# Designing a minibinder against an Anopheles protein

The target is an AGAP009270-PA-like protein from Anopheles mosquitoes, and the sequence here may represent one domain of it. Its binding site spans strands and neighboring loops that carry charged, aromatic and aliphatic side chains.

Target sequence: MSLCLRNVRVTVPTAVRKGDSAQLFCYYELEDKERLYSIKWYKGKREFYRYTPQENPSMKVFNLDVERTLSNQSHVVIKAHETNVSGKYSCEVSADAPSFHTMIVSGDMEVIGKRFHRKLLRLASSSR

Starting binder, 63 residues: MRITVRVELGKVSEEEFNRRARETREALLKALREAGFPPDPTQIKPGAPDHSSFEITVEVADD

Predicted starting complex, target first:
Amino acid sequence: MSLCLRNVRVTVPTAVRKGDSAQLFCYYELEDKERLYSIKWYKGKREFYRYTPQENPSMKVFNLDVERTLSNQSHVVIKAHETNVSGKYSCEVSADAPSFHTMIVSGDMEVIGKRFHRKLLRLASSSR
Amino acid sequence: MRITVRVELGKVSEEEFNRRARETREALLKALREAGFPPDPTQIKPGAPDHSSFEITVEVADD
Repeated sequence: MSLCLRNVRVTVPTAVRKGDSAQLFCYYELEDKERLYSIKWYKGKREFYRYTPQENPSMKVFNLDVERTLSNQSHVVIKAHETNVSGKYSCEVSADAPSFHTMIVSGDMEVIGKRFHRKLLRLASSSR
Repeated sequence: MRITVRVELGKVSEEEFNRRARETREALLKALREAGFPPDPTQIKPGAPDHSSFEITVEVADD
């Protein structure tokens, strides 16, 4: 049995300032004969973004404030309006025929208030 | 844990086979996630050369 998806990884910002945008990357490699069917992003168990290149429209957004023009098959950009945007973010990568292989990878993100974020920056700059 | 689902289609076109495979994968993965069994990885094995059947295998972590 050969795996058609390789090196599936995510990059999720560990911390994001409330009010900023966050860019979440999903990396994957397909075999030459394989094609992407879909990319889905979840926060916890809840799908918030789907990209299916063969559909029209190819991009669907649910719940979170996604910046559609900055998002595609490799990454999604969301606005971190509230601290409840914190959580476990997962990327589900599905290949199409012939294998139909699917992989899921995750990372954690915390949205922090401006006061707390400024405190972290001050501590880092004062280290000696 | 490993879950295997086999679907018999009868004689169908390759296009119909692929459509049914995609739909079945999506439904199965959604059901498993909603039940708290996050799947990884999945794959679909085609049946006979005439696309008469397929098999989905999902590896599932226990809670």

All structures and changes in binding come from computer prediction, with nothing measured at the bench. Each variant is made from the parent, meaning the best design so far. Target residues are always marked as such, and all others belong to the binder.

## 1. Q43S

Problem: Q43, on the binder's second strand, rests against target M1. What happens when it shrinks to serine?

Solution: Predicted binding is essentially unchanged, and the parent stays. S43 grazes target H101, while P41 gains contact with target M103 and T42 a backbone hydrogen bond to target H101. These gains may offset the lost packing.

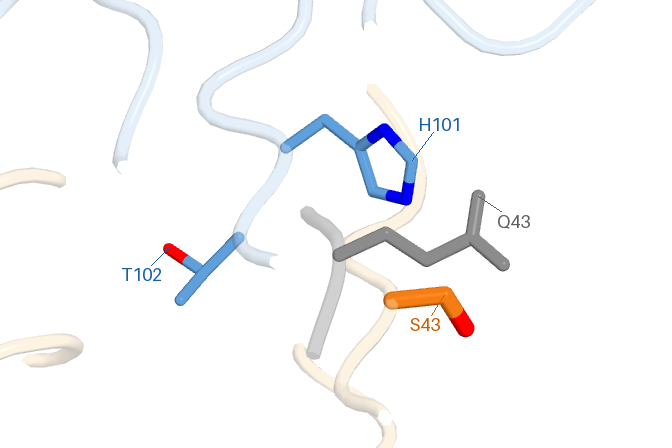
Q43S near target H101 and T102, with the old binder laid onto the new pose, the old side chain gray, the new one orange and target residues blue. Here and below, any dashes link polar atoms that lie close in one sampled model; only those that persist from model to model count as bonds in the text.

## 2. R22K+Q43R

Problem: R22, on the first helix, lies against target Y37 and F100 and forms a salt bridge with target D96. Can lysine take its place while Q43, beside target M1, becomes arginine?

Solution: The pair is predicted to impair binding severely, and no reliable pose emerges. Lysine keeps the charge but lacks arginine's flat guanidinium group, which may suit the aromatic rings. Either mutation could be responsible.

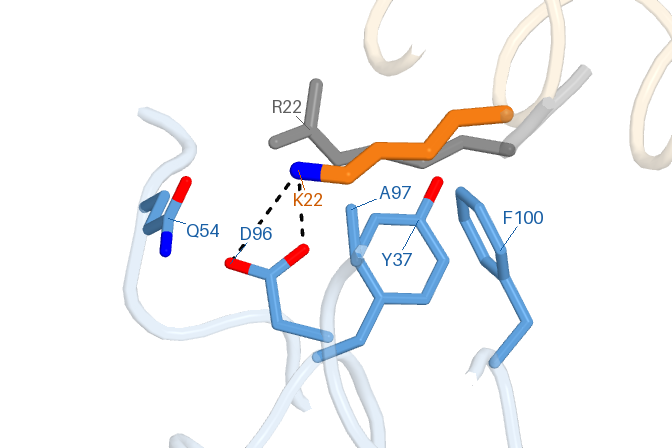
R22K among target Y37, D96 and F100.

## 3. R25H+P41R+I44G

Problem: The helix's R25 hydrogen-bonds to the backbone of target A95 and F100. On the strand, P41 skims target H101, T102 and M103, while I44 pairs with target S99 and touches target F100. What does changing all three do?

Solution: By the model, this variant is less likely to bind, and its placement is uncertain. Histidine's shorter reach and glycine's flexibility are both plausible causes.

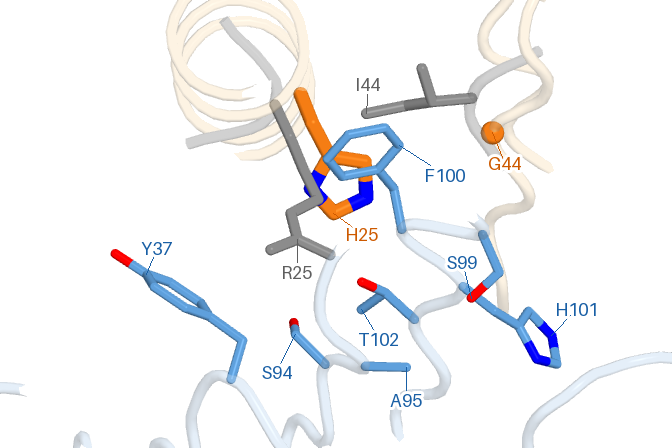
R25H and I44G near target A95, S99 and F100.

## 4. N18Y+D40L

Problem: N18, on the helix, leans on target F100, and D40, on the strand, brushes target T102, M103 and I104. How do more hydrophobic residues fare here?

Solution: The calculation disfavors the pair. Without a dependable pose, contacts cannot tell us which mutation matters.

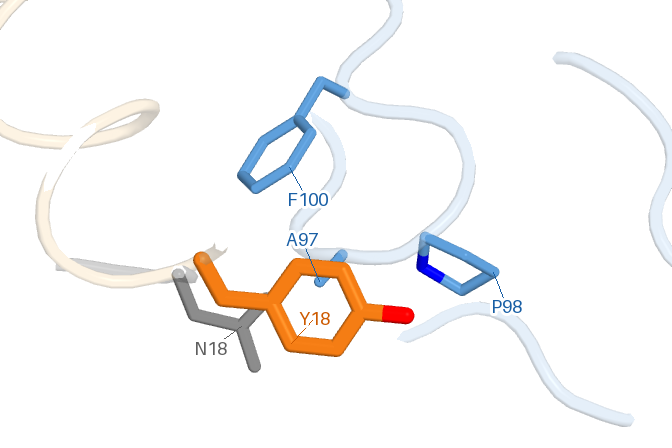
N18Y beside target A97, P98 and F100.

## 5. T24H+P41R+T42V

Problem: T24, on the helix, has no steady target contact, and P41 only light ones. T42 meets target T102 through packing, backbone pairing and further hydrogen bonds. What follows from replacing all three?

Solution: Binding is predicted to improve greatly, and this variant becomes the parent. V42 keeps the packing and backbone pairing, R41 lies against target M103, and D40 gains a backbone hydrogen bond with target I104. H24 makes no steady contact. Valine favors strands and removing proline frees a backbone NH, so better strand pairing is a reasonable inference, though no single mutation can take the credit.

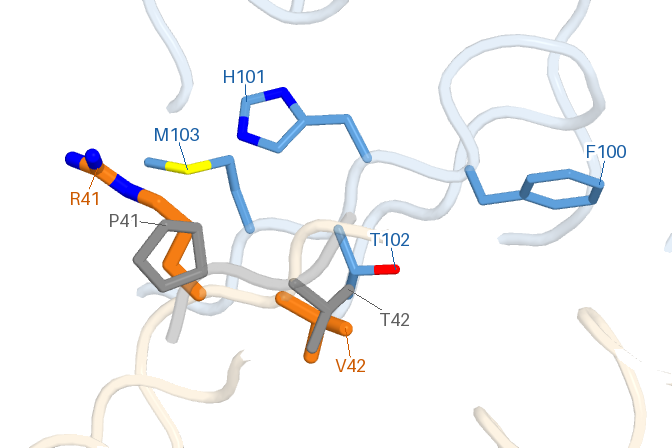
T42V and P41R alongside target H101, T102 and M103.

## 6. F17L+R33K

Problem: On the helix, F17 grazes target F100, while R33 rests on target Y42 and forms a salt bridge with target E92. What do these conservative swaps do?

Solution: They are computed to be strongly unfavorable, leaving no trustworthy pose. Lysine may not reproduce arginine's combination of packing and charge pairing, or losing F17 may unsettle the binder itself.

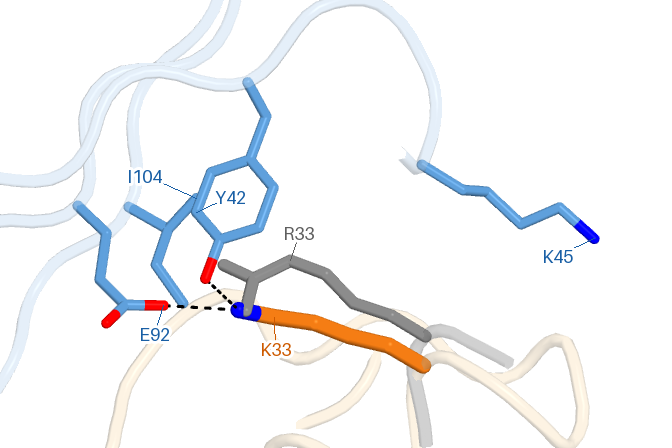
R33K near target Y42, K45 and E92.

## 7. N18Y

Problem: N18 still touches target F100. How does tyrosine fare on its own?

Solution: It is predicted to impair binding. Y18 lies against both target A97 and F100, so the contacts do not explain the loss. This mutation may also have contributed to the result of variant 4.

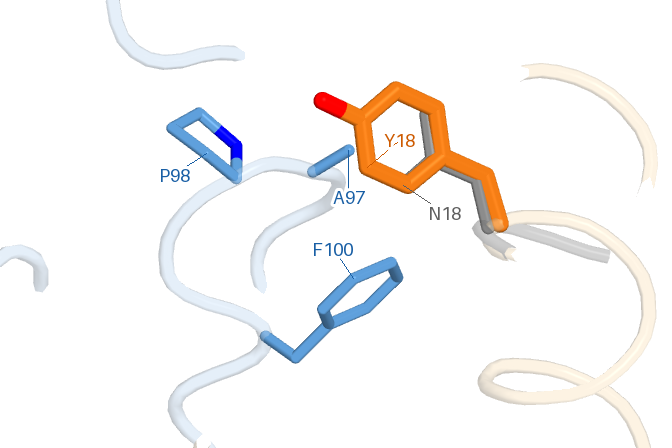
N18Y with target A97, P98 and F100.

## 8. R25S

Problem: R25 presses against target F100 and hydrogen-bonds to target T102 and the backbone of target A95 and F100. Can a small polar residue serve?

Solution: The model makes this variant far less likely to bind. S25 has no steady target contact, and E26 loses its salt bridge with target R50. Arginine's length and multiple hydrogen-bond donors probably anchor the helix.

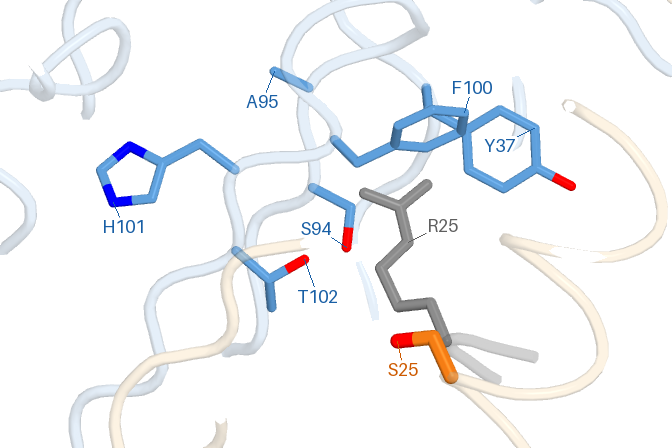
R25S near target A95, F100 and T102.

## 9. R25H+E26Y+Q43L

Problem: R25 bonds to the target backbone, E26 forms salt bridges with target K40 and R50, and Q43 brushes target L3 and H101. What if two rings and a leucine replace them?

Solution: The calculation strongly disfavors the combination. H25 retains contact with target F100 and T102 but loses the backbone bonds, Y26 scarcely reaches the former salt-bridge partners, and R22 loses its bridge to target D96. New contacts, including L43 against target H101, apparently cannot replace this polar network.

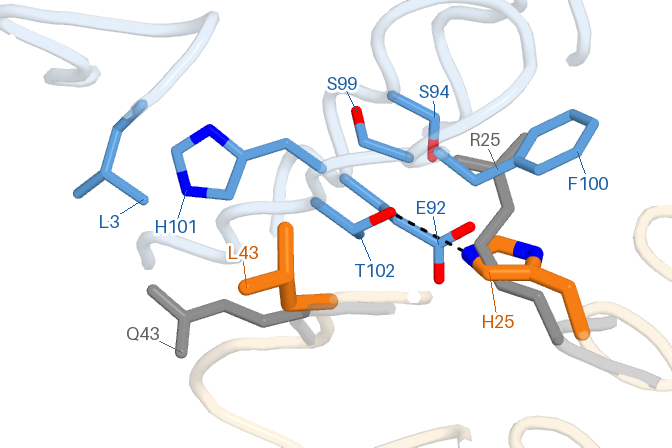
R25H and Q43L with target L3, F100, H101 and T102.

## 10. P39Y+R41K+V42P

Problem: Loop residue P39 touches target I104, R41 touches target M103, and V42 pairs with target T102. How does this stretch respond to the three swaps?

Solution: Predicted binding falls sharply, and the binder cannot be placed with confidence. Proline lacks the backbone NH used in strand pairing, making V42P a likely but unproven cause.

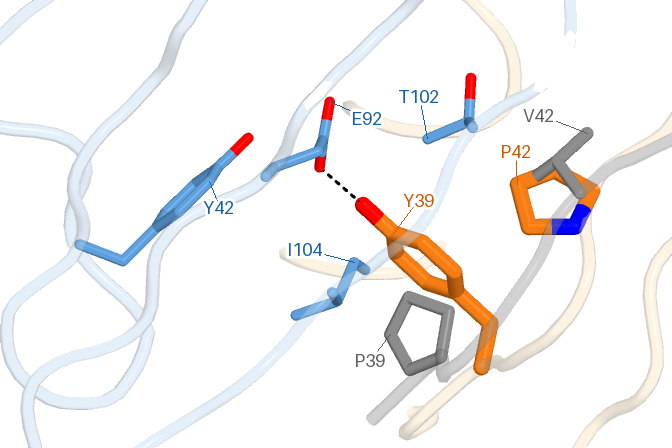
V42P and P39Y near target T102 and I104.

## 11. R22W+R33K

Problem: R22 contacts target Y37, F100 and D96, and R33 contacts target Y42 and E92. Can tryptophan and lysine fill these roles?

Solution: The pair is computed to be highly unfavorable, with no reliable pose. Tryptophan cannot form a salt bridge, and R33K also appears in variant 6, but neither mutation is isolated.

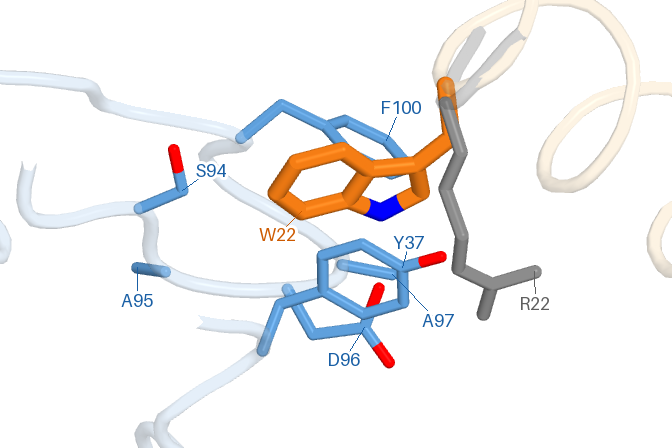
R22W near target Y37, D96 and F100, with the variant laid onto the earlier design's pose.

## 12. A21L

Problem: A21, on the helix, sits against target F100. What does a larger hydrophobic side chain do?

Solution: By the model, binding becomes less likely. L21 touches the same ring and gains no new partner. Alanine may simply let the helix approach more closely.

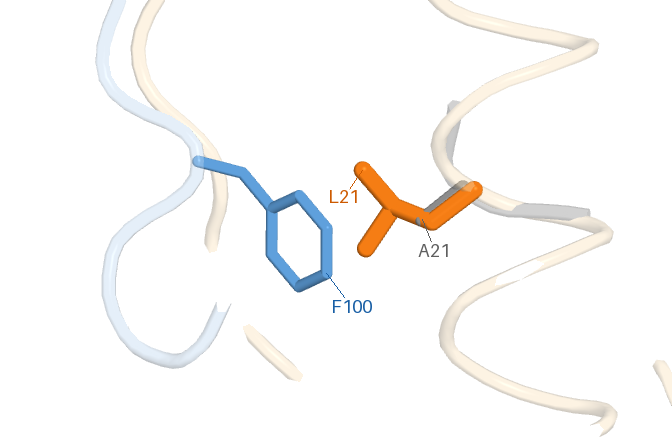
A21L beside target F100.

## 13. D40L+H51Y

Problem: D40 pairs with the backbone of target I104, while loop residue H51 has no steady target contact. Do their side chains matter?

Solution: The calculation favors this variant, which becomes the parent. L40 keeps the backbone bond and Y51 makes no steady contact, so no new interaction explains the gain. Leucine may suit a strand beside isoleucine better than aspartate does, though H51Y could also contribute.

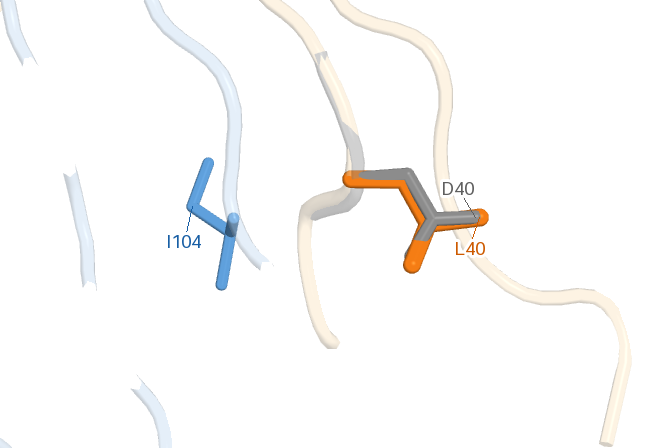
D40L beside target I104.

## 14. R33N

Problem: R33 lies against target Y42, hydrogen-bonds to it and forms a salt bridge with target E92. How does a short, neutral amide compare?

Solution: The mutation is predicted to impair binding. N33 instead touches target K45 and bonds to its backbone, probably a poor exchange for the salt bridge and aromatic contact.

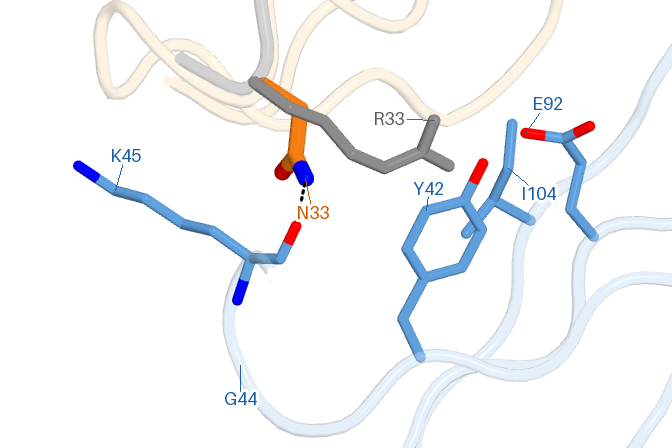
R33N with target Y42, K45 and E92.

## 15. E34A

Problem: E34, on the helix, only brushes target K45. What does removing its charge do?

Solution: The change is computed to be about neutral, and the parent stays. A34 brushes the same lysine, suggesting that the glutamate contributes little.

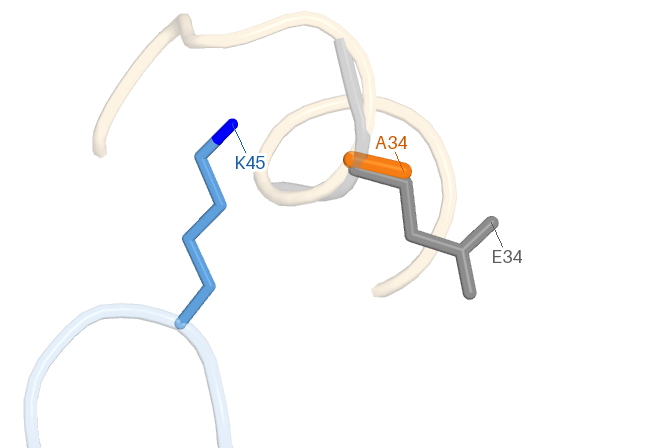
E34A next to target K45.

## 16. L29F+E34I+P39I

Problem: Contact is light between the helix's L29 and target E92 and T102, between E34 and target K45, and between P39 and target I104. What do bulky hydrophobic replacements bring?

Solution: This variant is much less likely to bind, by the model. F29 and I39 make fuller contact with the same partners, while I34 has no steady contact. The contacts alone do not explain the drop, although phenylalanine might crowd the charged target E92.

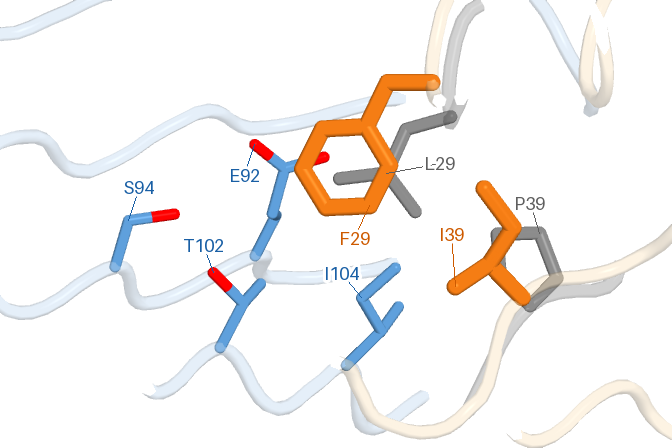
L29F and P39I near target E92, T102 and I104.

## 17. R22Q+V42Y

Problem: R22 bridges to target D96 beside target Y37 and F100, and V42 pairs with target T102. What happens with glutamine and tyrosine?

Solution: A large loss of binding is predicted. Q22 keeps the aromatic contacts and hydrogen-bonds to target Y37 and D96, while the binder's Y42 keeps its pairing and reaches target F100. The salt bridges to target D96 and, from E26, to target R50 both disappear, which may outweigh these additions.

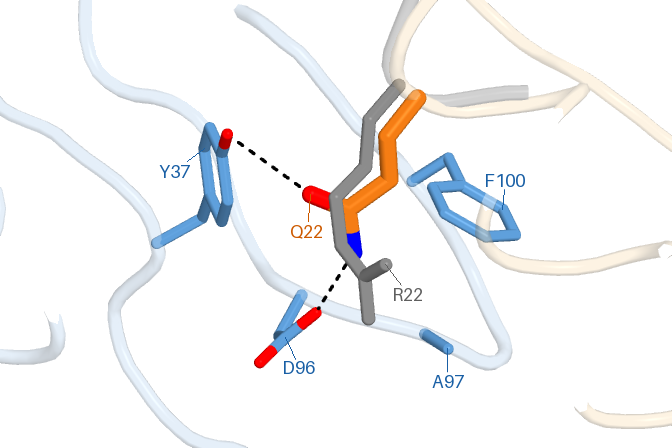
R22Q among target Y37, D96 and F100.

## 18. R25H+V42T

Problem: R25 bonds to target A95, F100 and T102, and V42 lies against target T102. How does histidine fare alongside a return to threonine?

Solution: The calculation heavily disfavors the pair. H25 touches target T102 without arginine's hydrogen bonds, and T42 keeps only the backbone pairing. Every replacement of R25 so far accompanies a predicted loss, though reversing T42V may add to this one.

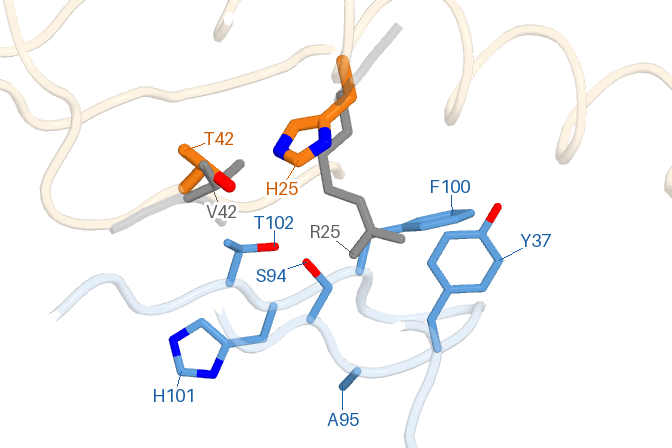
R25H and V42T near target A95, F100 and T102.

## 19. P38V

Problem: P38, in the loop before the second strand, has no steady target contact. Does valine make a difference?

Solution: It is predicted to improve binding and is carried forward. V38 just grazes target K88, which hardly explains the gain. Removing proline may help the loop position the adjoining strand.

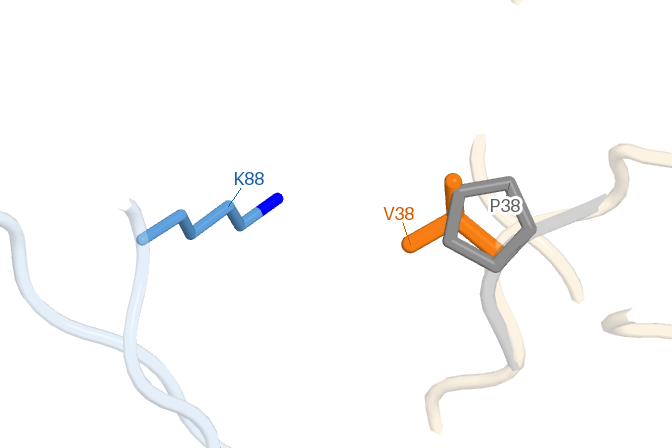
P38V near target K88.

## The resulting design

The best design is variant 19, carrying T24H+P38V+D40L+P41R+T42V+H51Y. By the model, it is far more likely to bind than the starting binder, and its interface is predicted with confidence.

Final binder: MRITVRVELGKVSEEEFNRRAREHREALLKALREAGFVPLRVQIKPGAPDYSSFEITVEVADD

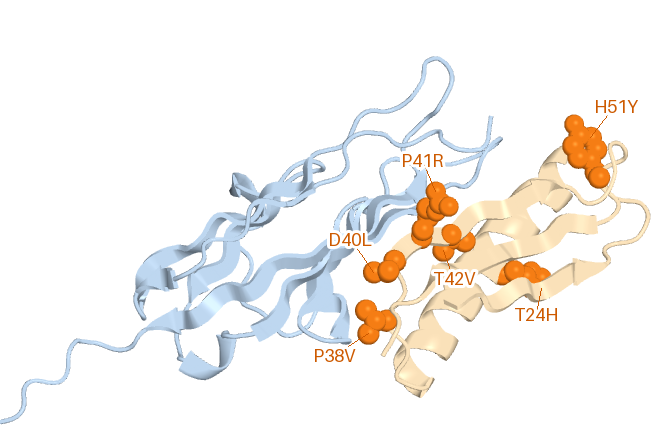
The whole final complex, with the target pale blue, the binder pale orange and side chains that differ from the start as orange spheres.

## What this target wants from a binder

The predictions favor a helix with long, charged side chains. R22 pairs with target D96 beside target Y37 and F100, R25 reaches the backbone of target A95 and F100, E26 meets target K40 and R50, and R33 joins target Y42 and E92. Single mutations support arginine at positions 25 and 33, whereas the case for R22 and E26 rests on combinations. Beside target F100, the compact N18 and A21 are favored over tyrosine and leucine, respectively.

They also favor a strand that pairs with target T102 and I104 through V42 and L40, with R41 against target M103, I44 against target F100, and valine at position 38 in the preceding loop.

The changes to avoid, by the calculation, are shortening the helix's interface arginines, giving up salt bridges, adding bulk beside target F100, and probably putting proline or glycine into the pairing strand. Extra hydrophobic contact alone does not reliably improve predicted binding.